Designing a minibinder against BgtE-20051

The target is BgtE-20051 from Blumeria graminis: MKFIHFTKATTILSLFTSLCATQAVNDGYAMFNCHGVIFYSESVFASAAKAHSLTLGQVNHYPIEIISSTFSGQSPHRLFPMVLDTEVYQGGPLSYFFVVVDRNGREQGLVFNTQNGYQPCQLIL

The starting binder is: QFNIGTISLEADLSDDDDIEDELSIVVDEDFSDEVIEKGIEILKEELKERIKKKNGKDFLYQKQEKLDGYDAYLTIKYDKDKDIMSAPLLLVN

Co-folded model of the target and the binder:
């Protein structure tokens, strides 16, 4: 961890930064915090509904089915990508965040895919 | 499987002594100096814009960018009660 204090800074713009800037969909209330990234309730619930209703693999290999004892709710579970640029993932580059639904389509939280497996995002109370 | 780390800035805007340009920076991964410098530049520019537009209300602003082979997730949060603006930049590759 590096800690740096600035009292005044001269900014040098990078000529090599390729910017594909997209704005987050901020509908509803802030529901999950995934390492500082905020997902809003309308996107979470819309994505959960898609995770449950779609045929497995229908959108770029998603949703996927997983049998796990670590998620709440009733197994099997489904994972579906979460994105910021649209309310629901529609294909294209995968995100690192997924909504989890149980067999009944009930949302069980968001997870972040790491080298140590799926880690939960923090529910905002 | 992904490598993940954060470059975070925090600006305390509540000081009556006009220290608005004082920033706290935290880096929680061993990024290259080039990535850190570019990340800090992105955060500073976005913070300047959000500070100009603050209106006494809480807000949250998010966008996704690219940074030197990382997917970058910028979140800026303003807490009107503390007059603090915080900006984590999540980098994933």
């Amino acid at each position: 961890m590096k800690f740096i204090h600035f009292t005044k800074a001269t900014t040098i713009l990078s000529l090599f930064t390729s910017l594909c800037a997209t704005q987050a969909v901020n509908d509803g209330y802030a529901m999950f915090n995934c390492h500082g990234v905020i997902f809003y309730s309308e996107s979470v619930f819309a994505s959960a509904a898609k995770a449950h209703s779609l045929t497995l693999g229908q959108v770029n290999h998603y949703p996927i089915e997983i049998i796990s004892s670590t998620f709440s709710g009733q197994s099997p579970h489904r994972l579906f990508p979460m994105v910021l640029d649209t309310e629901v993932y529609q294909g294209g580059p995968l995100s690192y965040f997924f909504v989890v639904v149980d067999r009944n389509g009930r949302e069980q939280g968001l997870v972040f895919n790491t080298q140590n497996g799926y880690q939960p995002c923090q529910l905002i109370l | 499987q992904f490598n993940i780390g954060t470059i975070s800035l925090e600006a305390d805007l509540s000081d009556d002594d006009d220290i608005e340009d004082e920033l706290s920076i935290v880096v929680d991964e061993d990024f290259s100096d080039e990535v850190i410098e570019k990340g800090i530049e992105i955060l500073k520019e976005e913070l300047k814009e959000r500070i100009k537009k603050k209106n006494g209300k809480d807000f949250l602003y998010q966008k996704q960018e690219k940074l030197d082979g990382y997917d970058a997730y910028l979140t800026i949060k303003y807490d009107k009660d503390k007059d603090i603006m915080s900006a984590p930049l999540l980098l994933v590759n």

All structures and outcomes here are computed, and none comes from a binding measurement.

What happens with L to Y at binder position 90? The leucine rests against target H35, V37 and F97. Predicted binding is greatly reduced, and the candidate has no reliable placement on the target. Tyrosine may be too bulky or polar for this spot. The starting binder remains the working design.

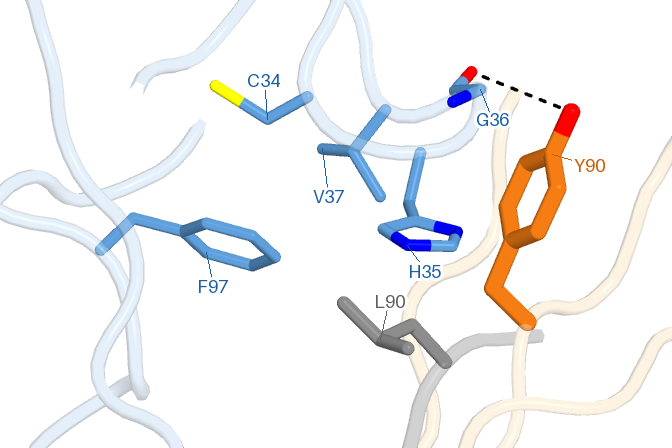
L to Y at position 90 near target H35, V37 and F97, with the old side chain gray, the new one orange and target residues blue. Throughout, dashed lines are the polar contacts of just the one model drawn; the text follows the consensus of the predictions, so the two can differ.

How does F to I at position 2 compare? This binder loop residue lies against target Y96 and N113. The replacement is predicted to be neutral and is not kept. Isoleucine holds those contacts and adds target T114, while the binder shifts and its L90 leaves target V37. An aromatic ring seems unnecessary here.

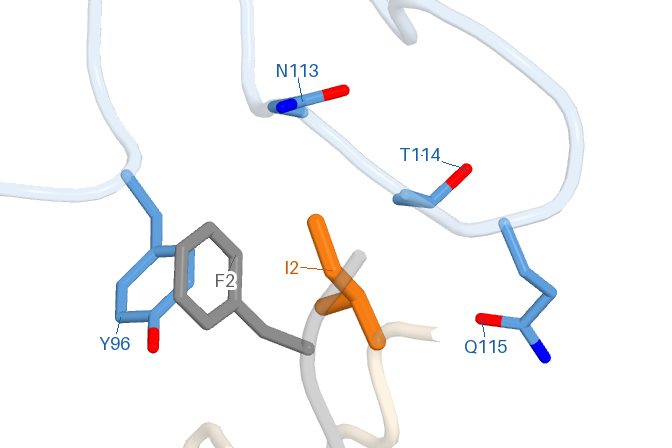
F to I at position 2, with target Y96, N113 and T114.

What about L to I at position 23 with K to R at position 38? Binder L23 grazes target H5, and K38, in a helix, hydrogen-bonds to target S14. Predicted binding is essentially unchanged, so the working design stays. The isoleucine has no lasting contact, and the arginine leans on target I12 instead, suggesting that the old contacts are dispensable.

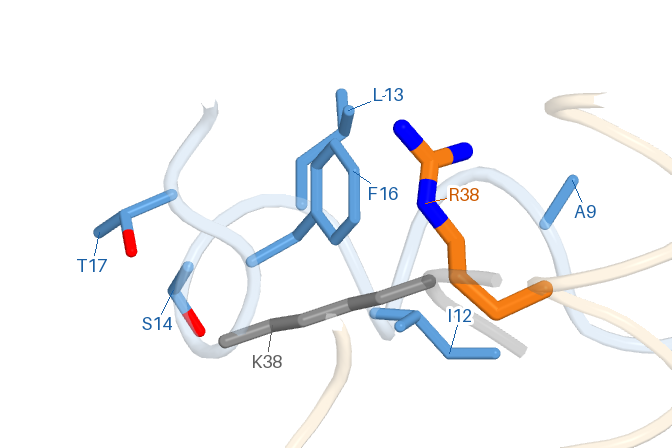
K to R at position 38, with target I12 and S14.

What follows from Q to N at position 1 and V to M at position 27? Binder Q1 lies against target Q115, while V27 has no regular partner. The candidate ranks worse and is dropped. The binder shifts, the shorter asparagine only brushes target T114 and Q115, and the methionine finds no partner. Lost reach at the terminus could matter, but either replacement may be responsible.

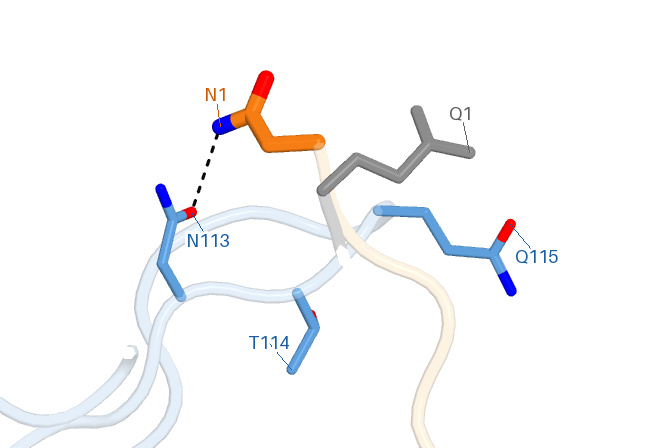
Q to N at position 1, with target T114 and Q115.

What if E to W at position 65 accompanies L to Y at position 90? Binder E65 skims target L19 and C20, and L90 meets target H35, V37 and F97. The result is a large predicted loss, with no dependable binding arrangement, and the pair is discarded. The tyrosine alone does the same, so little can be learned about the tryptophan.

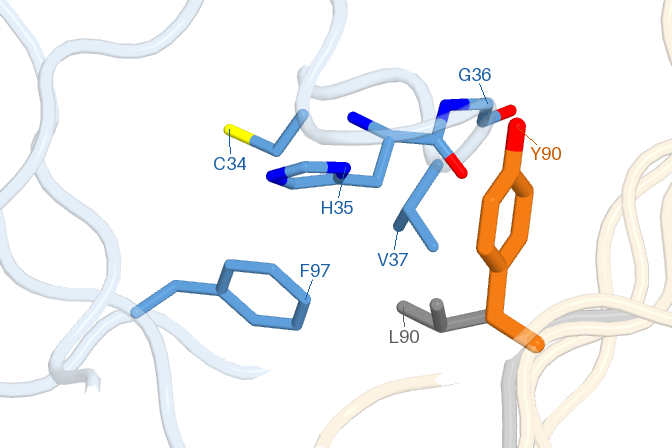
L to Y at position 90 near target H35, V37 and F97, with the candidate overlaid on the earlier pose.

How does the binder respond to Y to F at position 73 and S to L at position 86? Its Y73 sits among target V37, L84, Y96 and F97, while S86 has no steady partner. Predicted binding is improved, and this becomes the working design. In a shifted pose, phenylalanine keeps the same neighbors and leucine makes no consistent contact. Shedding a hydroxyl may suit this hydrophobic patch, though the two effects cannot be separated.

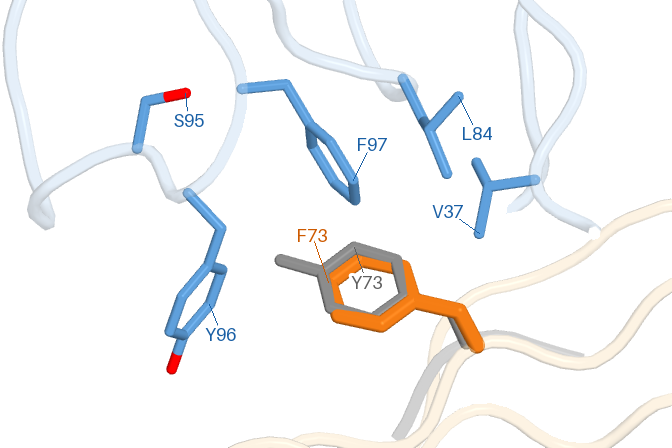
Y to F at position 73, with target V37, L84, Y96 and F97.

What comes of I to M at position 4 with D to M at position 71? Binder I4 touches target H35 and F112, and D71 lies against target Y96 and hydrogen-bonds to it. The modelled interaction gets much weaker, and the pair is set aside. Both methionines keep the packing partners, but the hydrogen bond disappears, which may account for the loss. The binder also moves, its F73 reaching target S95 and its Y61 leaving target Q23.

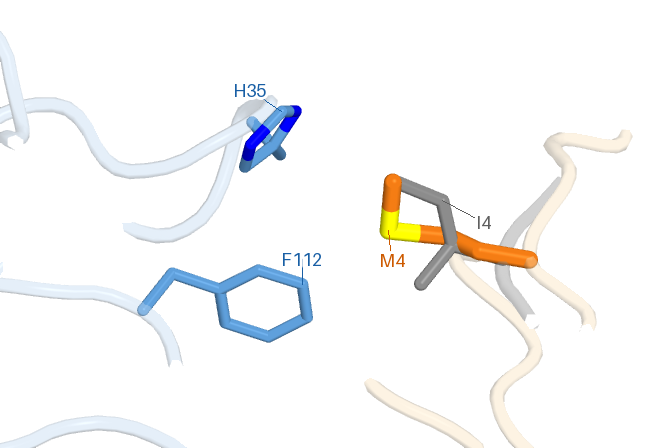
I to M at position 4 near target H35 and F112, with the old binder overlaid on the new pose.

What does E to L at position 10 do? This glutamate, in the binder's first strand, has no stable contact with the target. The replacement brings a large predicted gain and is carried forward. Leucine itself only grazes target I4 and L15, but the binder resettles: its V26 meets target A9 and I12 and its E22 meets target M1, while contacts with target Q23 and F112 are lost at Y61 and V92. Removing a charge probably lets this face approach the target's hydrophobic N-terminal region.

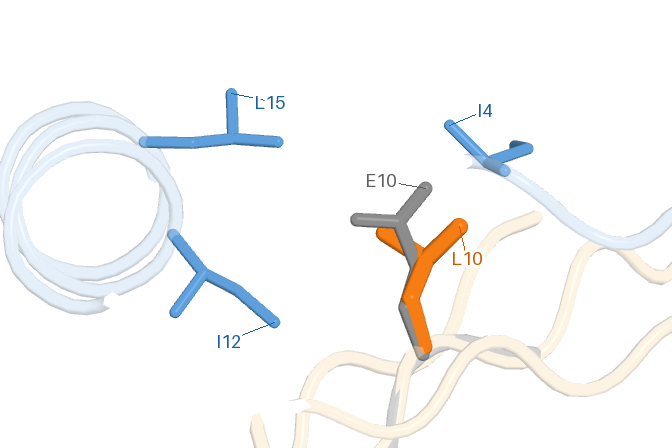
E to L at position 10 near target I4 and L15, with the old binder overlaid on the new pose.

How do P to Y at position 88 and L to Q at position 90 fare? Binder P88 nestles against target F16 and G36, and L90 against target H35, V37 and F97. The candidate ranks far worse and is not kept. The tyrosine and glutamine hydrogen-bond to the backbone of target G36 and H35, respectively, but the old packing goes. The pose shifts, and binder F2 loses its backbone bond to target Q115. Polar bonds seem a poor substitute for nonpolar fit here.

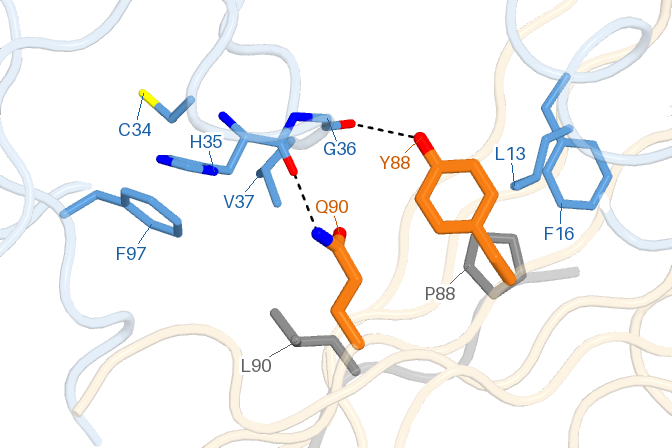
P to Y at position 88 and L to Q at position 90, with target F16, H35, G36, V37 and F97.

What about L to Y at position 86 with P to T at position 88? Binder L86 now lies against target I12, L15, F16 and L19, and P88 against target F16 and G36. The pair is predicted to be deleterious and is dropped. The tyrosine moves to target Q23 and V25, and the threonine only brushes target H35 and G36. In the shifted pose, binder K77 gains a salt bridge to target D27, but V26 leaves target A9 and I12. Disrupted packing along the target helix is a likely cost.

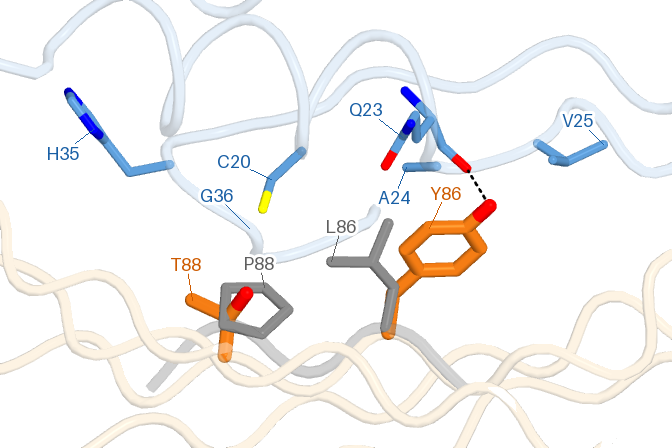
L to Y at position 86 and P to T at position 88 near target Q23, V25, H35 and G36, with the old binder overlaid on the new pose.

What results from I to M at position 4 with K to I at position 77? Binder I4 now touches target F112 and T114, while K77 lies along target F16, L19 and C20 and hydrogen-bonds to Q23. The modelled interaction gets stronger, making this the working design. Methionine keeps the same partners, and isoleucine rests against target F16, L19, C20 and Q23. Binder D58 and the backbone of F59 also engage target Q23. An uncharged side chain plausibly suits this greasy surface better than lysine, although neither replacement is tested alone.

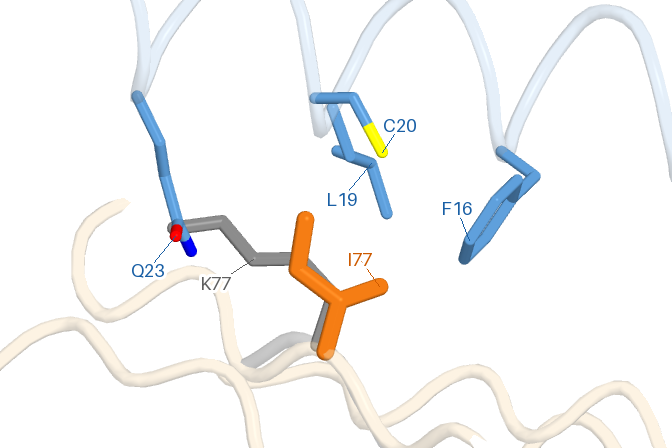
K to I at position 77, with target F16, L19, C20 and Q23.

What is the effect of S to T at position 8 and D to I at position 21? Binder S8 touches target I12, and D21, in a loop, skims target K2. Predicted binding is reduced, so neither is kept. Threonine stays on target I12, and isoleucine meets target M1 and bonds to K2 through the backbone. However, binder L10 leaves target F6 and L15, and M4 leaves target T114, losses that may outweigh the additions.

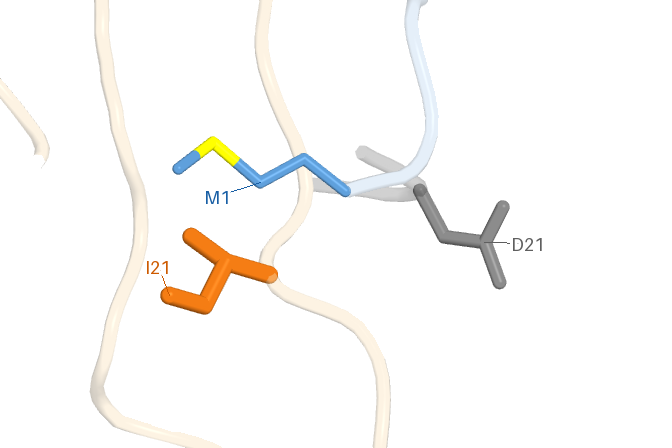
D to I at position 21 near target M1, with the old binder overlaid on the new pose.

How does F to L at position 2 compare? The binder's phenylalanine contacts target Y96 and N113 and shares a backbone hydrogen bond with Q115. The candidate ranks about the same and is not adopted. Leucine keeps the packing without that bond, again suggesting that an aliphatic side chain is enough.

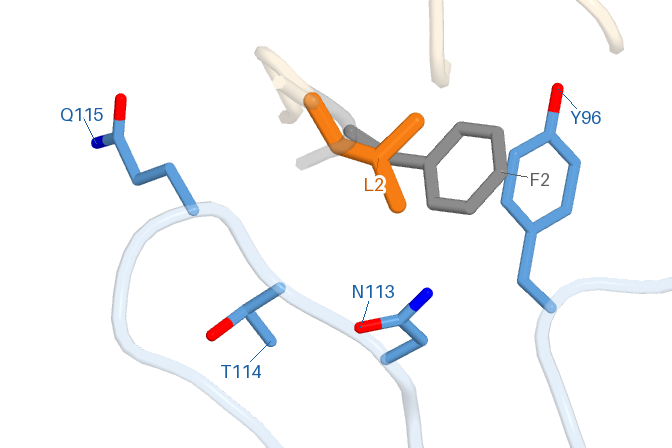
F to L at position 2, with target Y96, N113 and Q115.

What happens with S to M at position 24 and P to S at position 88? Binder S24 touches target H5, and P88 touches target F16 and G36. This is a predicted loss, and the working design stands. Neither new residue holds a contact, and binder L10 leaves target F6. Giving up the proline's fit is a plausible cause, but position 24 may contribute.

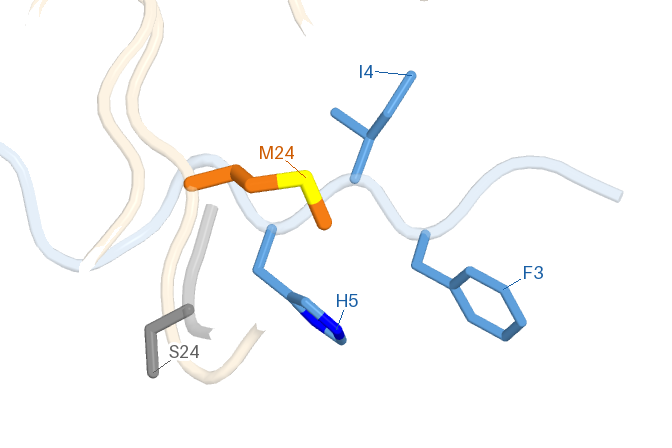
S to M at position 24 near target H5, with the old binder overlaid on the new pose.

What about Y to I at position 78 with I to E at position 84? Binder Y78 hydrogen-bonds through its backbone to target Q23, and I84 rests on target L19. Predicted binding is sharply reduced, and the pair is discarded. The new isoleucine has no steady partner, the glutamate lies against target L15, and in the shifted pose binder F59 also loses its bond to target Q23. A charge on the hydrophobic helix and the lost bonds could both be costly.

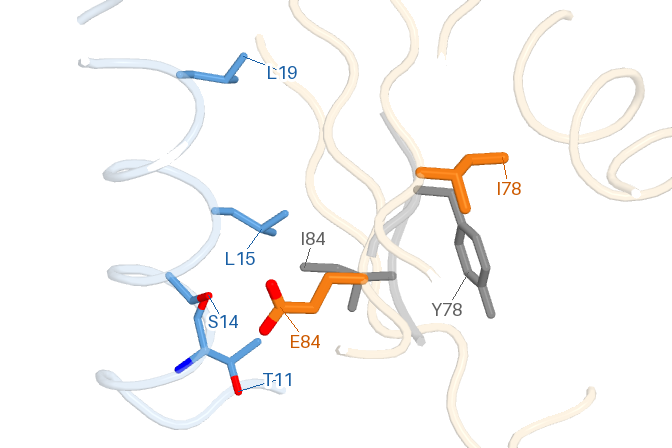
Y to I at position 78 and I to E at position 84, with target L15 and L19.

How does L to I at position 86 fare? The binder's leucine spans target I12, L15, F16 and L19. The replacement is predicted to be neutral, so leucine stays. Isoleucine misses target I12 but keeps the rest, suggesting that the helix accepts either aliphatic shape.

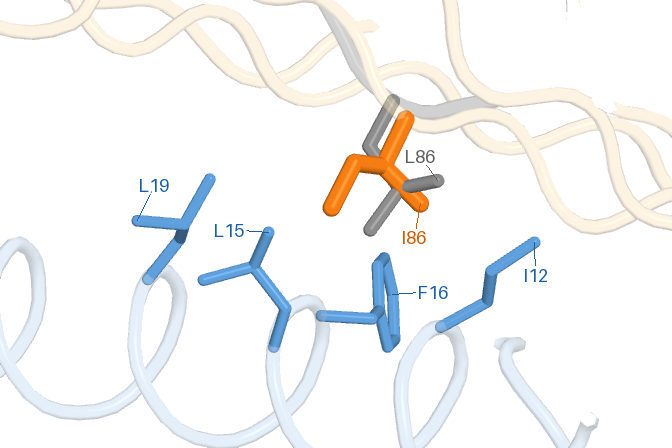
L to I at position 86, with target I12, L15, F16 and L19.

What comes of D to Y at position 28 and P to F at position 88? Binder D28 lightly contacts target A9 and H35, while P88 sits against target F16 and G36. The candidate ranks far worse and is dropped. The tyrosine has no lasting partner, the phenylalanine keeps only target F16, and binder F2 leaves target Y96 and N113. Proline's compact shape may matter, since both larger and smaller substitutes accompany predicted losses, though always alongside another replacement.

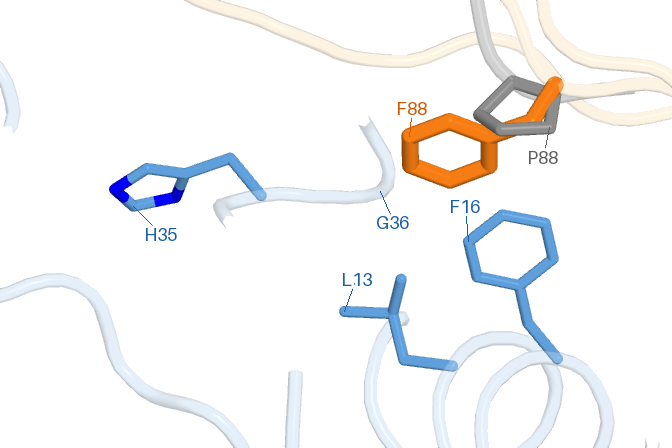
P to F at position 88, with target F16 and G36.

What does Q to W at position 62 do? The binder's glutamine lies against target I38 and L84 and hydrogen-bonds to the I38 backbone. The replacement is predicted to be strongly deleterious and is not kept. Tryptophan adds contacts with target F39 and Y40 but loses the bond, and the binder shifts, its L10 leaving target F6. The extra bulk apparently cannot make up for a well-placed polar group.

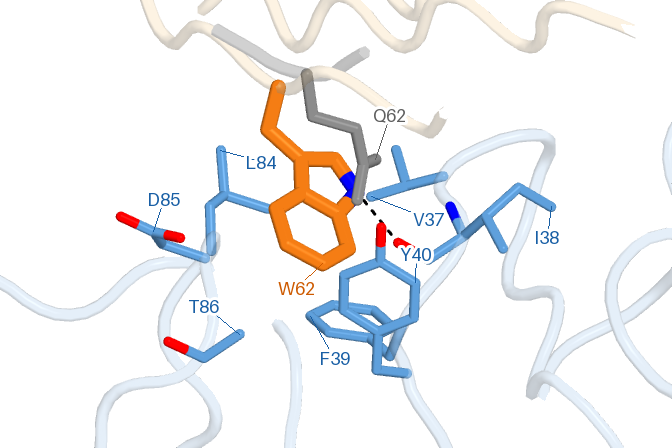
Q to W at position 62, with target I38, F39, Y40 and L84.

What happens with L to F at position 10? The binder's leucine now contacts target F6 and L15. Predicted binding is about unchanged, and leucine is retained. Phenylalanine touches only target L15, which fits the idea that being nonpolar matters more here than exact shape.

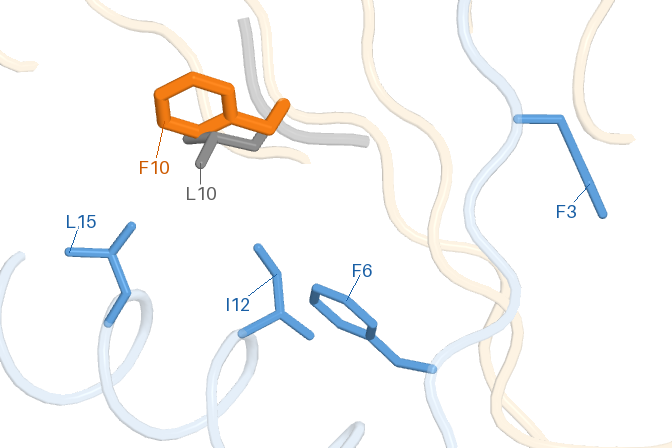
L to F at position 10, with target F6 and L15.

Which design is best overall? It carries I to M at position 4, E to L at position 10, Y to F at position 73, K to I at position 77 and S to L at position 86. It ranks far better than the start and has a confidently predicted interface.

Its sequence is: QFNMGTISLLADLSDDDDIEDELSIVVDEDFSDEVIEKGIEILKEELKERIKKKNGKDFLYQKQEKLDGYDAFLTIIYDKDKDIMLAPLLLVN

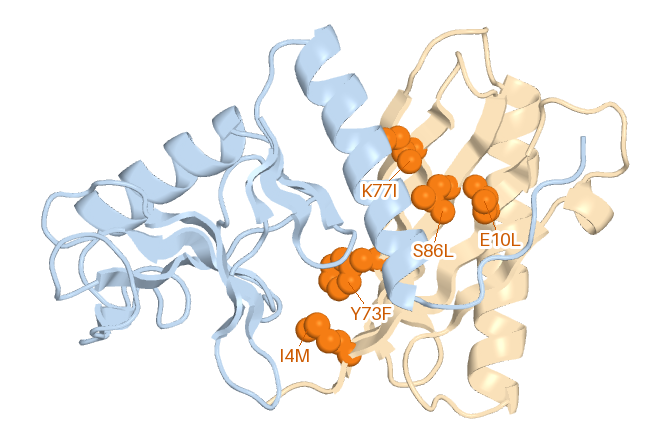
The final complex, with the target pale blue, the binder pale orange and side chains that differ from the start as orange spheres.

What does this target want from a binder? The predictions favor a largely nonpolar face of strands. Binder I77, I84, L86 and P88 cover the target's helical stretch from I12 to Q23, with isoleucine equally acceptable at 86. Binder L10 and V26 meet the region around target F6, and leucine or phenylalanine in place of glutamate at 10 is the clearest single predicted gain. Binder F73 and L90 cover target V37 and F97, while position 2 accepts phenylalanine, leucine or isoleucine beside target Y96.

The predictions also favor keeping the hydrogen bonds from binder Q62 to the target I38 backbone and, less certainly, from D71 to target Y96 and from the F59 and Y78 backbones to target Q23. They disfavor tyrosine at 90 and tryptophan at 62. On the weaker evidence of paired replacements, they also argue against replacing P88, placing glutamine at 90 or tyrosine at 86, and putting charged side chains against the target's hydrophobic helix.